# Editing a minibinder against a Bacteroides DUF4248 protein

The target is a DUF4248 domain-containing protein from Bacteroides.

Target sequence: MKQTDYEWMLFGCHPVSDVAMAYCSCEHATSSTRAFRKLVKLYPRLYEALCRYGYTERTTTLVPLQIAAIIREWGMPGEAFLEGQKRFKEEKY

Starting binder sequence: SNMLLLNAIKNATKHLIDQAKANKGDPKKAFKGAVKSSKAIVNAAEDIGDKKLIALAKKFHKQIKAAGEKPDKIIKLGKKFLKQLKAL

Predicted starting complex, target first:
Amino acid sequence: MKQTDYEWMLFGCHPVSDVAMAYCSCEHATSSTRAFRKLVKLYPRLYEALCRYGYTERTTTLVPLQIAAIIREWGMPGEAFLEGQKRFKEEKY
Amino acid sequence: SNMLLLNAIKNATKHLIDQAKANKGDPKKAFKGAVKSSKAIVNAAEDIGDKKLIALAKKFHKQIKAAGEKPDKIIKLGKKFLKQLKAL
Repeated sequence: MKQTDYEWMLFGCHPVSDVAMAYCSCEHATSSTRAFRKLVKLYPRLYEALCRYGYTERTTTLVPLQIAAIIREWGMPGEAFLEGQKRFKEEKY
Repeated sequence: SNMLLLNAIKNATKHLIDQAKANKGDPKKAFKGAVKSSKAIVNAAEDIGDKKLIALAKKFHKQIKAAGEKPDKIIKLGKKFLKQLKAL
């Protein structure tokens, strides 16, 4: 998916599955959600902020503050991929 | 960045207002949601670390708790807070 397809994350509330699909790229939404829930726990600063903003293991809809915490930690979906491509290209030449 | 989190606080305030409007027929739900949202806003303000923003967010949270199960009062407080956020 193109990087500009993720601007929706900057506004409103969104299902965890939609956000998980944006970052984890698993074949199925339930697998992406499961992977996402495990992955956020590996980032203590992110997980602590998510929980301070009301996140629990039962959360099915992420609110704007929770989404902002994710973007702060991981960047926009696609930005990390695009930024990595730019740096790789620059260092090769 | 702090700007990303500040914009999220503004959007969280808009969401708080919208939920209070949507729950005018269920004042207890409107109140519970507003208390929860305003608490998260305080925590985000503390994570930014701006003393003026923290003071505003804490005052807002106290005002929401004091407003009780009155959606119109919650809406008015939310709109005032949003205006104060935009003035920063």

All structures and binding effects here are model predictions, and experiments might show something different.

## Polar side chains on the two binder helices

The first variant, Asn43→Tyr on binder helix 2, is predicted to be neutral. Asn43 hydrogen-bonds to the backbone of target Arg52 and rests against Arg52 and Tyr53. Tyrosine keeps the packing but loses the bond, while binder Leu5 gains contact with target Arg72. These changes may offset each other, and Asn43 stays.

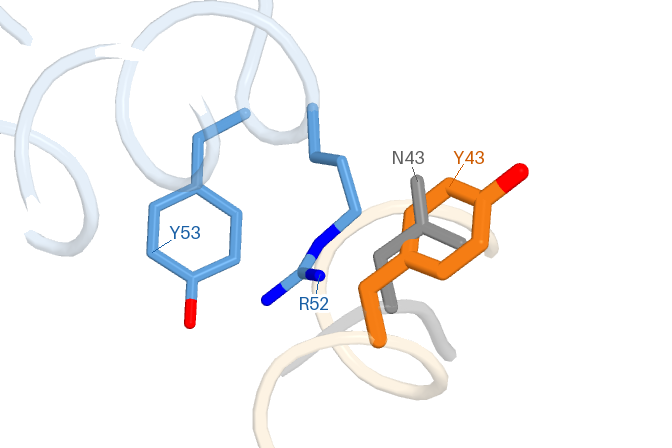
Asn43→Tyr beside target Arg52 and Tyr53, with the old side chain gray, the new one orange and target residues blue. The close-ups each come from a single predicted structure, whose polar contacts are dashed; the text follows the consensus of the predictions, so the two can differ.

Asn11→Gln, on helix 1, is predicted to bind better and becomes the running best. Both amides lie against target Pro64, but the longer glutamine lacks asparagine's hydrogen bond to the target Leu10 backbone in this model. Binder Asn43 also loses its packing on Arg52, so the contacts do not explain the gain.

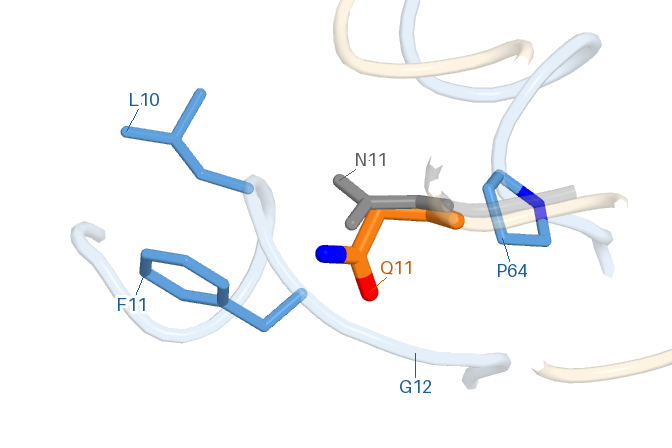
Asn11→Gln with target Leu10, Phe11, Gly12 and Pro64.

Lys36→Glu, on helix 2, has a neutral predicted effect and is not kept. Lysine only grazes target Gly54, and glutamate makes no lasting contact. The position is probably too peripheral for a charge reversal to matter.

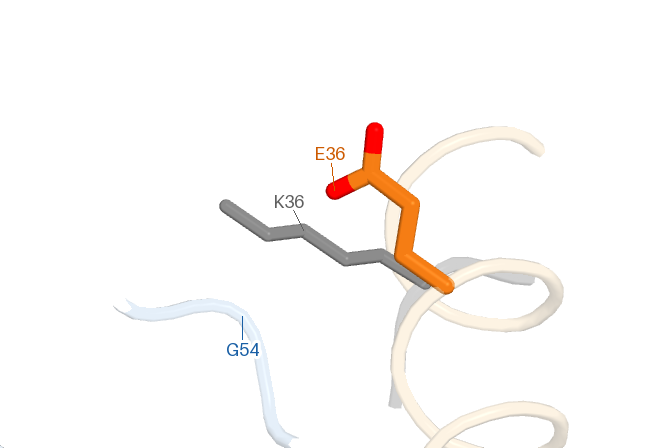
Lys36→Glu near target Gly54.

## Binder Asp47 and target Arg52

Asp47→Ala is expected to reduce affinity sharply. On helix 2, the aspartate forms a salt bridge with target Arg52 and a hydrogen bond with Tyr53. A methyl group can supply neither, and the model finds no reliable placement for the binder.

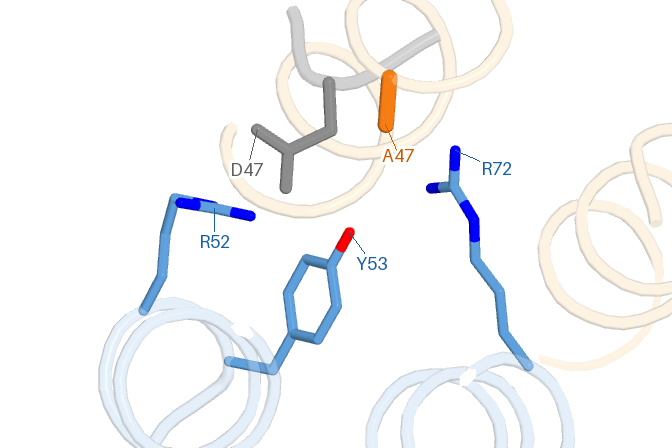
Asp47→Ala with target Arg52, Tyr53 and Arg72.

With Asp47→Ser, the binder is predicted to bind far worse, again without a dependable pose. Serine can form hydrogen bonds, but it is shorter and uncharged, which suggests that polarity alone cannot replace the carboxylate. Asp47 stays.

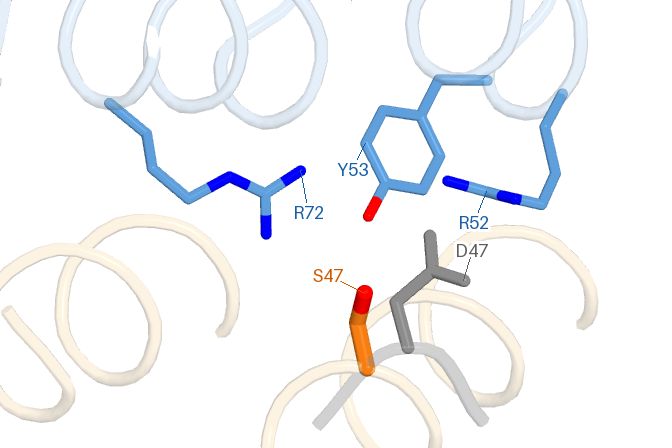
Asp47→Ser with target Arg52, Tyr53 and Arg72.

## Packing against the target helices

Together, Leu4→Phe and Ile41→Val are predicted to be strongly deleterious. Leu4, on helix 1, nestles against target Ala68, Ile71 and Arg72, while Ile41, on helix 2, only brushes Leu65. One side chain grows and the other shrinks, and the docking becomes too uncertain to show which is responsible. Neither edit is kept.

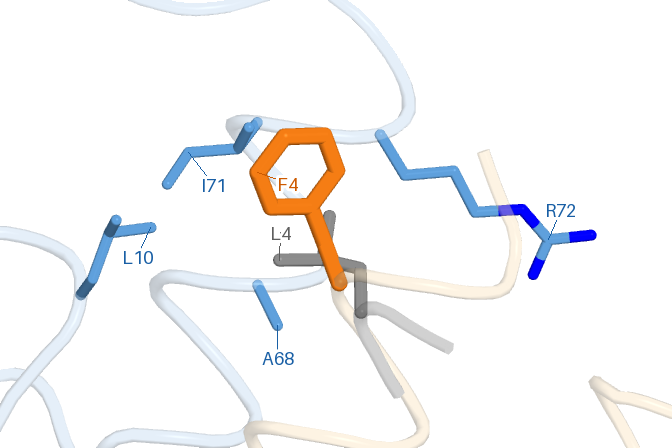
Leu4→Phe with target Leu10, Ala68, Ile71 and Arg72.

Ala44→Val makes the binder much less likely to bind, by the model, and is dropped. This helix 2 alanine sits against target Tyr53 and Leu65, and with valine no convincing complex forms. A branched side chain probably needs more room than this spot offers.

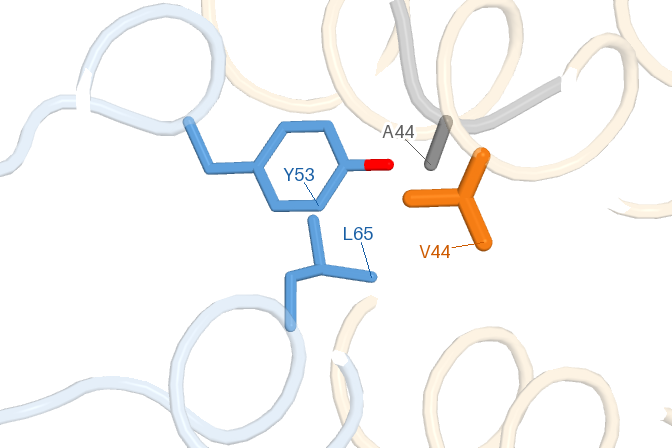
Ala44→Val against target Tyr53 and Leu65.

For Ala40→Gln, one turn earlier on helix 2, the predicted effect is positive. Glutamine keeps alanine's contact with target Tyr53 and reaches its backbone with a hydrogen bond, a plausible source of the gain. Binder Ala8 also picks up target Pro64, and Asn43 settles back against Arg52. The running best now carries Gln11 and Gln40.

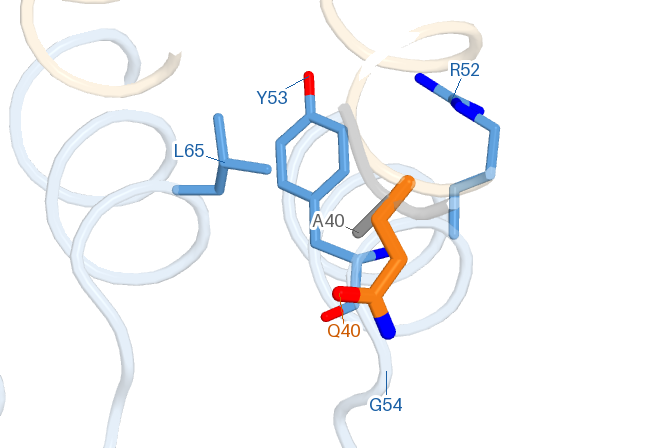
Ala40→Gln with target Arg52, Tyr53, Gly54 and Leu65.

The helix 1 pair Ala8→Gln and Ala12→Gly is predicted to bind far worse. Gln8 retains contact with target Pro64 and Leu65, adds Ala68 and hydrogen-bonds to the Pro64 backbone. Gly12 gives up alanine's packing on Leu65 and only skims Pro64.

Binder Gln11 and His15 gain contact with target Phe11 and Cys13, respectively, but Gln11 loses a hydrogen bond to the Leu10 backbone that it makes in the running best. Crowding at position 8 or glycine's poor helix propensity could be responsible, but the edits are not separated. Both alanines stay.

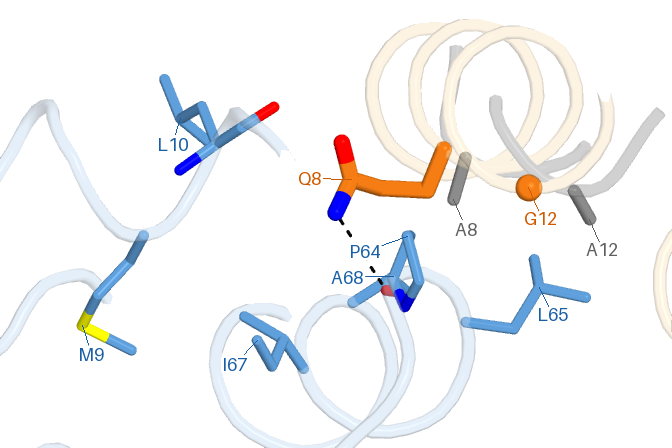
Ala8→Gln and Ala12→Gly with target Met9, Leu10, Pro64, Leu65, Ile67 and Ala68.

Leu4→Phe on its own has a negative predicted effect and is set aside. The ring keeps target Ala68 and Ile71 and reaches Leu10, but loses Arg72, suggesting a poorer fit than leucine's. The decline is milder than with Ile41→Val alongside, although the background now also includes Gln40.

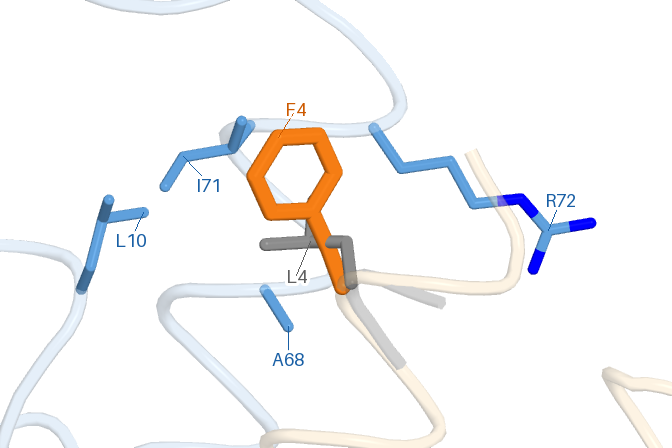
Leu4→Phe with target Leu10, Ala68, Ile71 and Arg72.

## Helix 2 beside target Arg52 and Tyr53

Asp47→Ile is expected to reduce affinity. The salt bridge and hydrogen bond disappear, leaving only glancing contact with target Arg52, Tyr53 and Arg72. Helix 1 appears to shift too: Leu4 loses target Ala68, and Ala8 loses Pro64 and Leu65. Binder Asn7, Gln11 and His15 gain contacts around target residues 10 to 13, apparently too little to compensate.

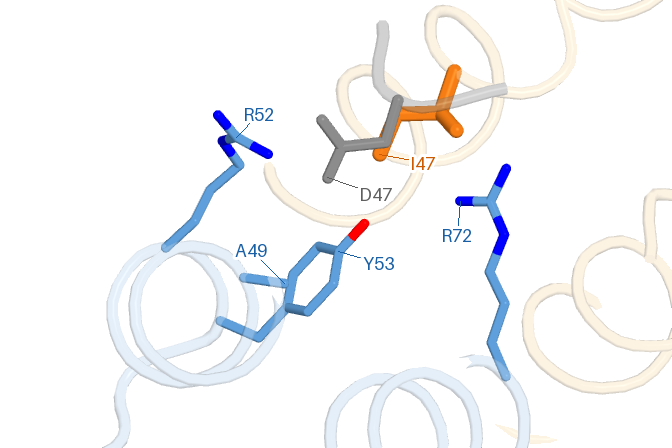
Asp47→Ile with target Ala49, Arg52, Tyr53 and Arg72.

The predicted effect of Asp47→Phe is strongly negative, with no trustworthy binding arrangement. An aromatic ring can stack against arginine, but it cannot reproduce aspartate's salt bridge. Small, polar, branched and aromatic replacements all fall short, pointing to the lost carboxylate as the shared cause. Asp47 remains.

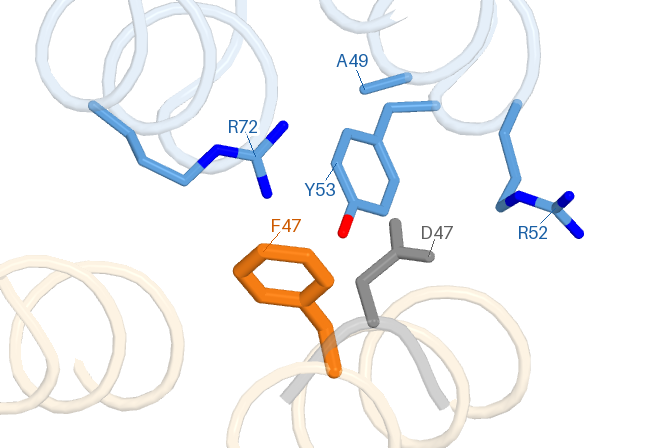
Asp47→Phe with target Ala49, Arg52, Tyr53 and Arg72.

A variant combining Ile9→Met and Asn43→Asp is predicted to be deleterious and is not carried forward. On helix 1, either residue at position 9 makes only marginal contact with target Leu65. Asp43 still lies against Arg52 but forms no salt bridge, and it loses both the backbone hydrogen bond and the Tyr53 contact. Those losses may matter, though an effect of Met9 cannot be excluded.

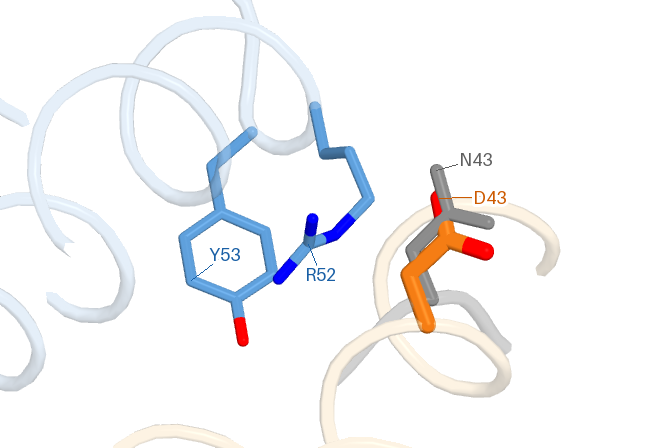
Asn43→Asp beside target Arg52 and Tyr53.

## Along helix 1 and across to helix 2

Leu4→Glu leaves the binder less likely to bind, by the model. Of leucine's target partners, Ala68, Ile71 and Arg72, only Ile71 remains. Glutamate forms no salt bridge with Arg72, and its charge probably suits this largely nonpolar patch poorly.

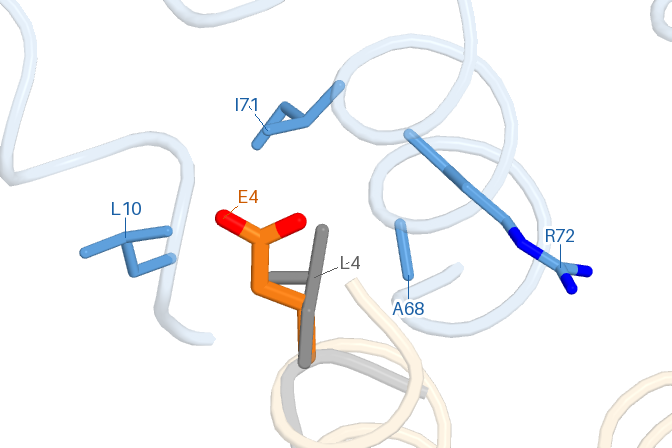
Leu4→Glu with target Leu10, Ala68, Ile71 and Arg72.

Leu4→Val is predicted to bind worse. The shorter side chain holds target Ala68 and Ile71 but misses Arg72, and binder Asn43 loses contact with Tyr53. All three replacements lose Arg72, suggesting that leucine's reach and shape matter along with its hydrophobicity. Leu4 stays.

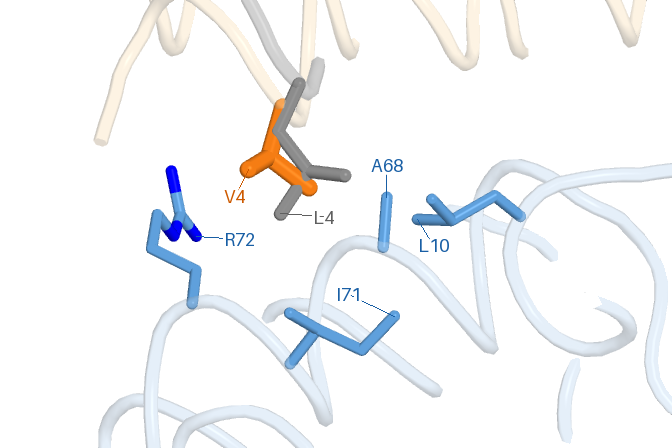
Leu4→Val with target Leu10, Ala68, Ile71 and Arg72.

His15→Asn together with Asn43→Tyr is expected to enhance affinity, and this variant becomes the running best. On helix 1, His15 has no stable target contact at this stage, while Asn15 lightly touches target Cys13 and Pro64. Tyr43 lies against Arg52 but gives up the backbone hydrogen bond and the Tyr53 contact.

These contacts offer no clear reason for the gain. Asn43→Tyr alone is predicted to be neutral in the starting binder, but that background lacks Gln11 and Gln40, so neither edit can take the credit.

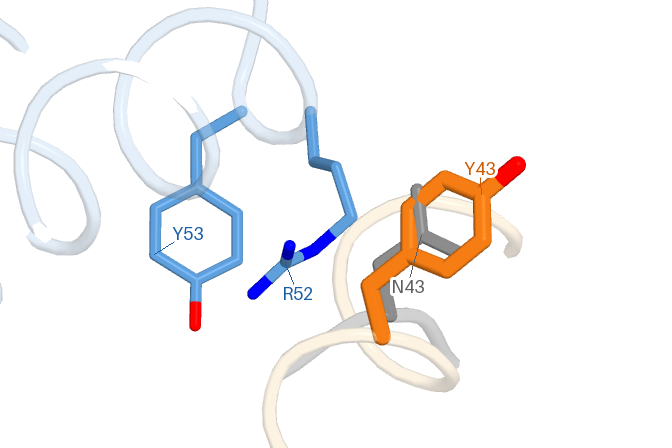
Asn43→Tyr beside target Arg52 and Tyr53.

## The resulting interface

The best design overall carries Asn11→Gln, His15→Asn, Ala40→Gln and Asn43→Tyr. It is predicted to bind far better than the starting binder, and the model is confident in its interface.

Final binder sequence: SNMLLLNAIKQATKNLIDQAKANKGDPKKAFKGAVKSSKQIVYAAEDIGDKKLIALAKKFHKQIKAAGEKPDKIIKLGKKFLKQLKAL

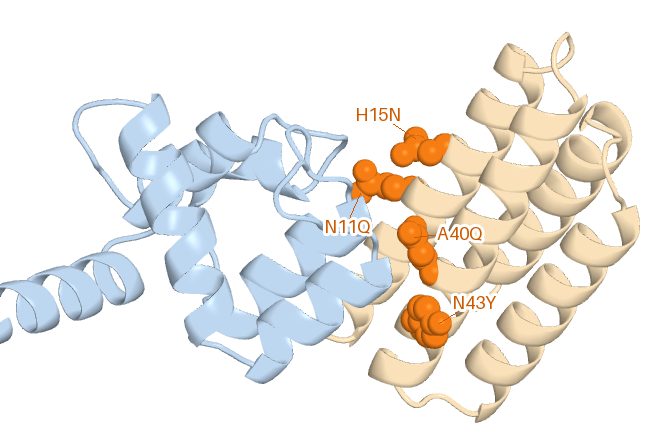
The final complex, with the target pale blue, the binder pale orange and side chains that differ from the start as orange spheres.

On binder helix 2, the predictions favor aspartate at 47, which pairs with target Arg52, hydrogen-bonds to Tyr53 and, in the final model, also makes a backbone hydrogen bond with Arg72. They favor a small alanine at 44 against Tyr53 and Leu65, and glutamine at 40, long enough to reach the Tyr53 backbone. Tyrosine at 43 fits against Arg52, though its predicted benefit appears only together with Asn15.

On helix 1, they favor leucine at 4, spanning target Ala68, Ile71 and Arg72. Glutamine suits position 11, where it lies on Pro64 and, in the final model, hydrogen-bonds to the backbones of Leu10 and Gly12. Alanines at 8 and 12 cover Leu65, although they are tested only as a pair.

The predictions argue against removing the carboxylate at 47, adding branched bulk at 44, placing a shorter, aromatic or acidic residue at 4, or replacing Ala8 and Ala12 together with glutamine and glycine.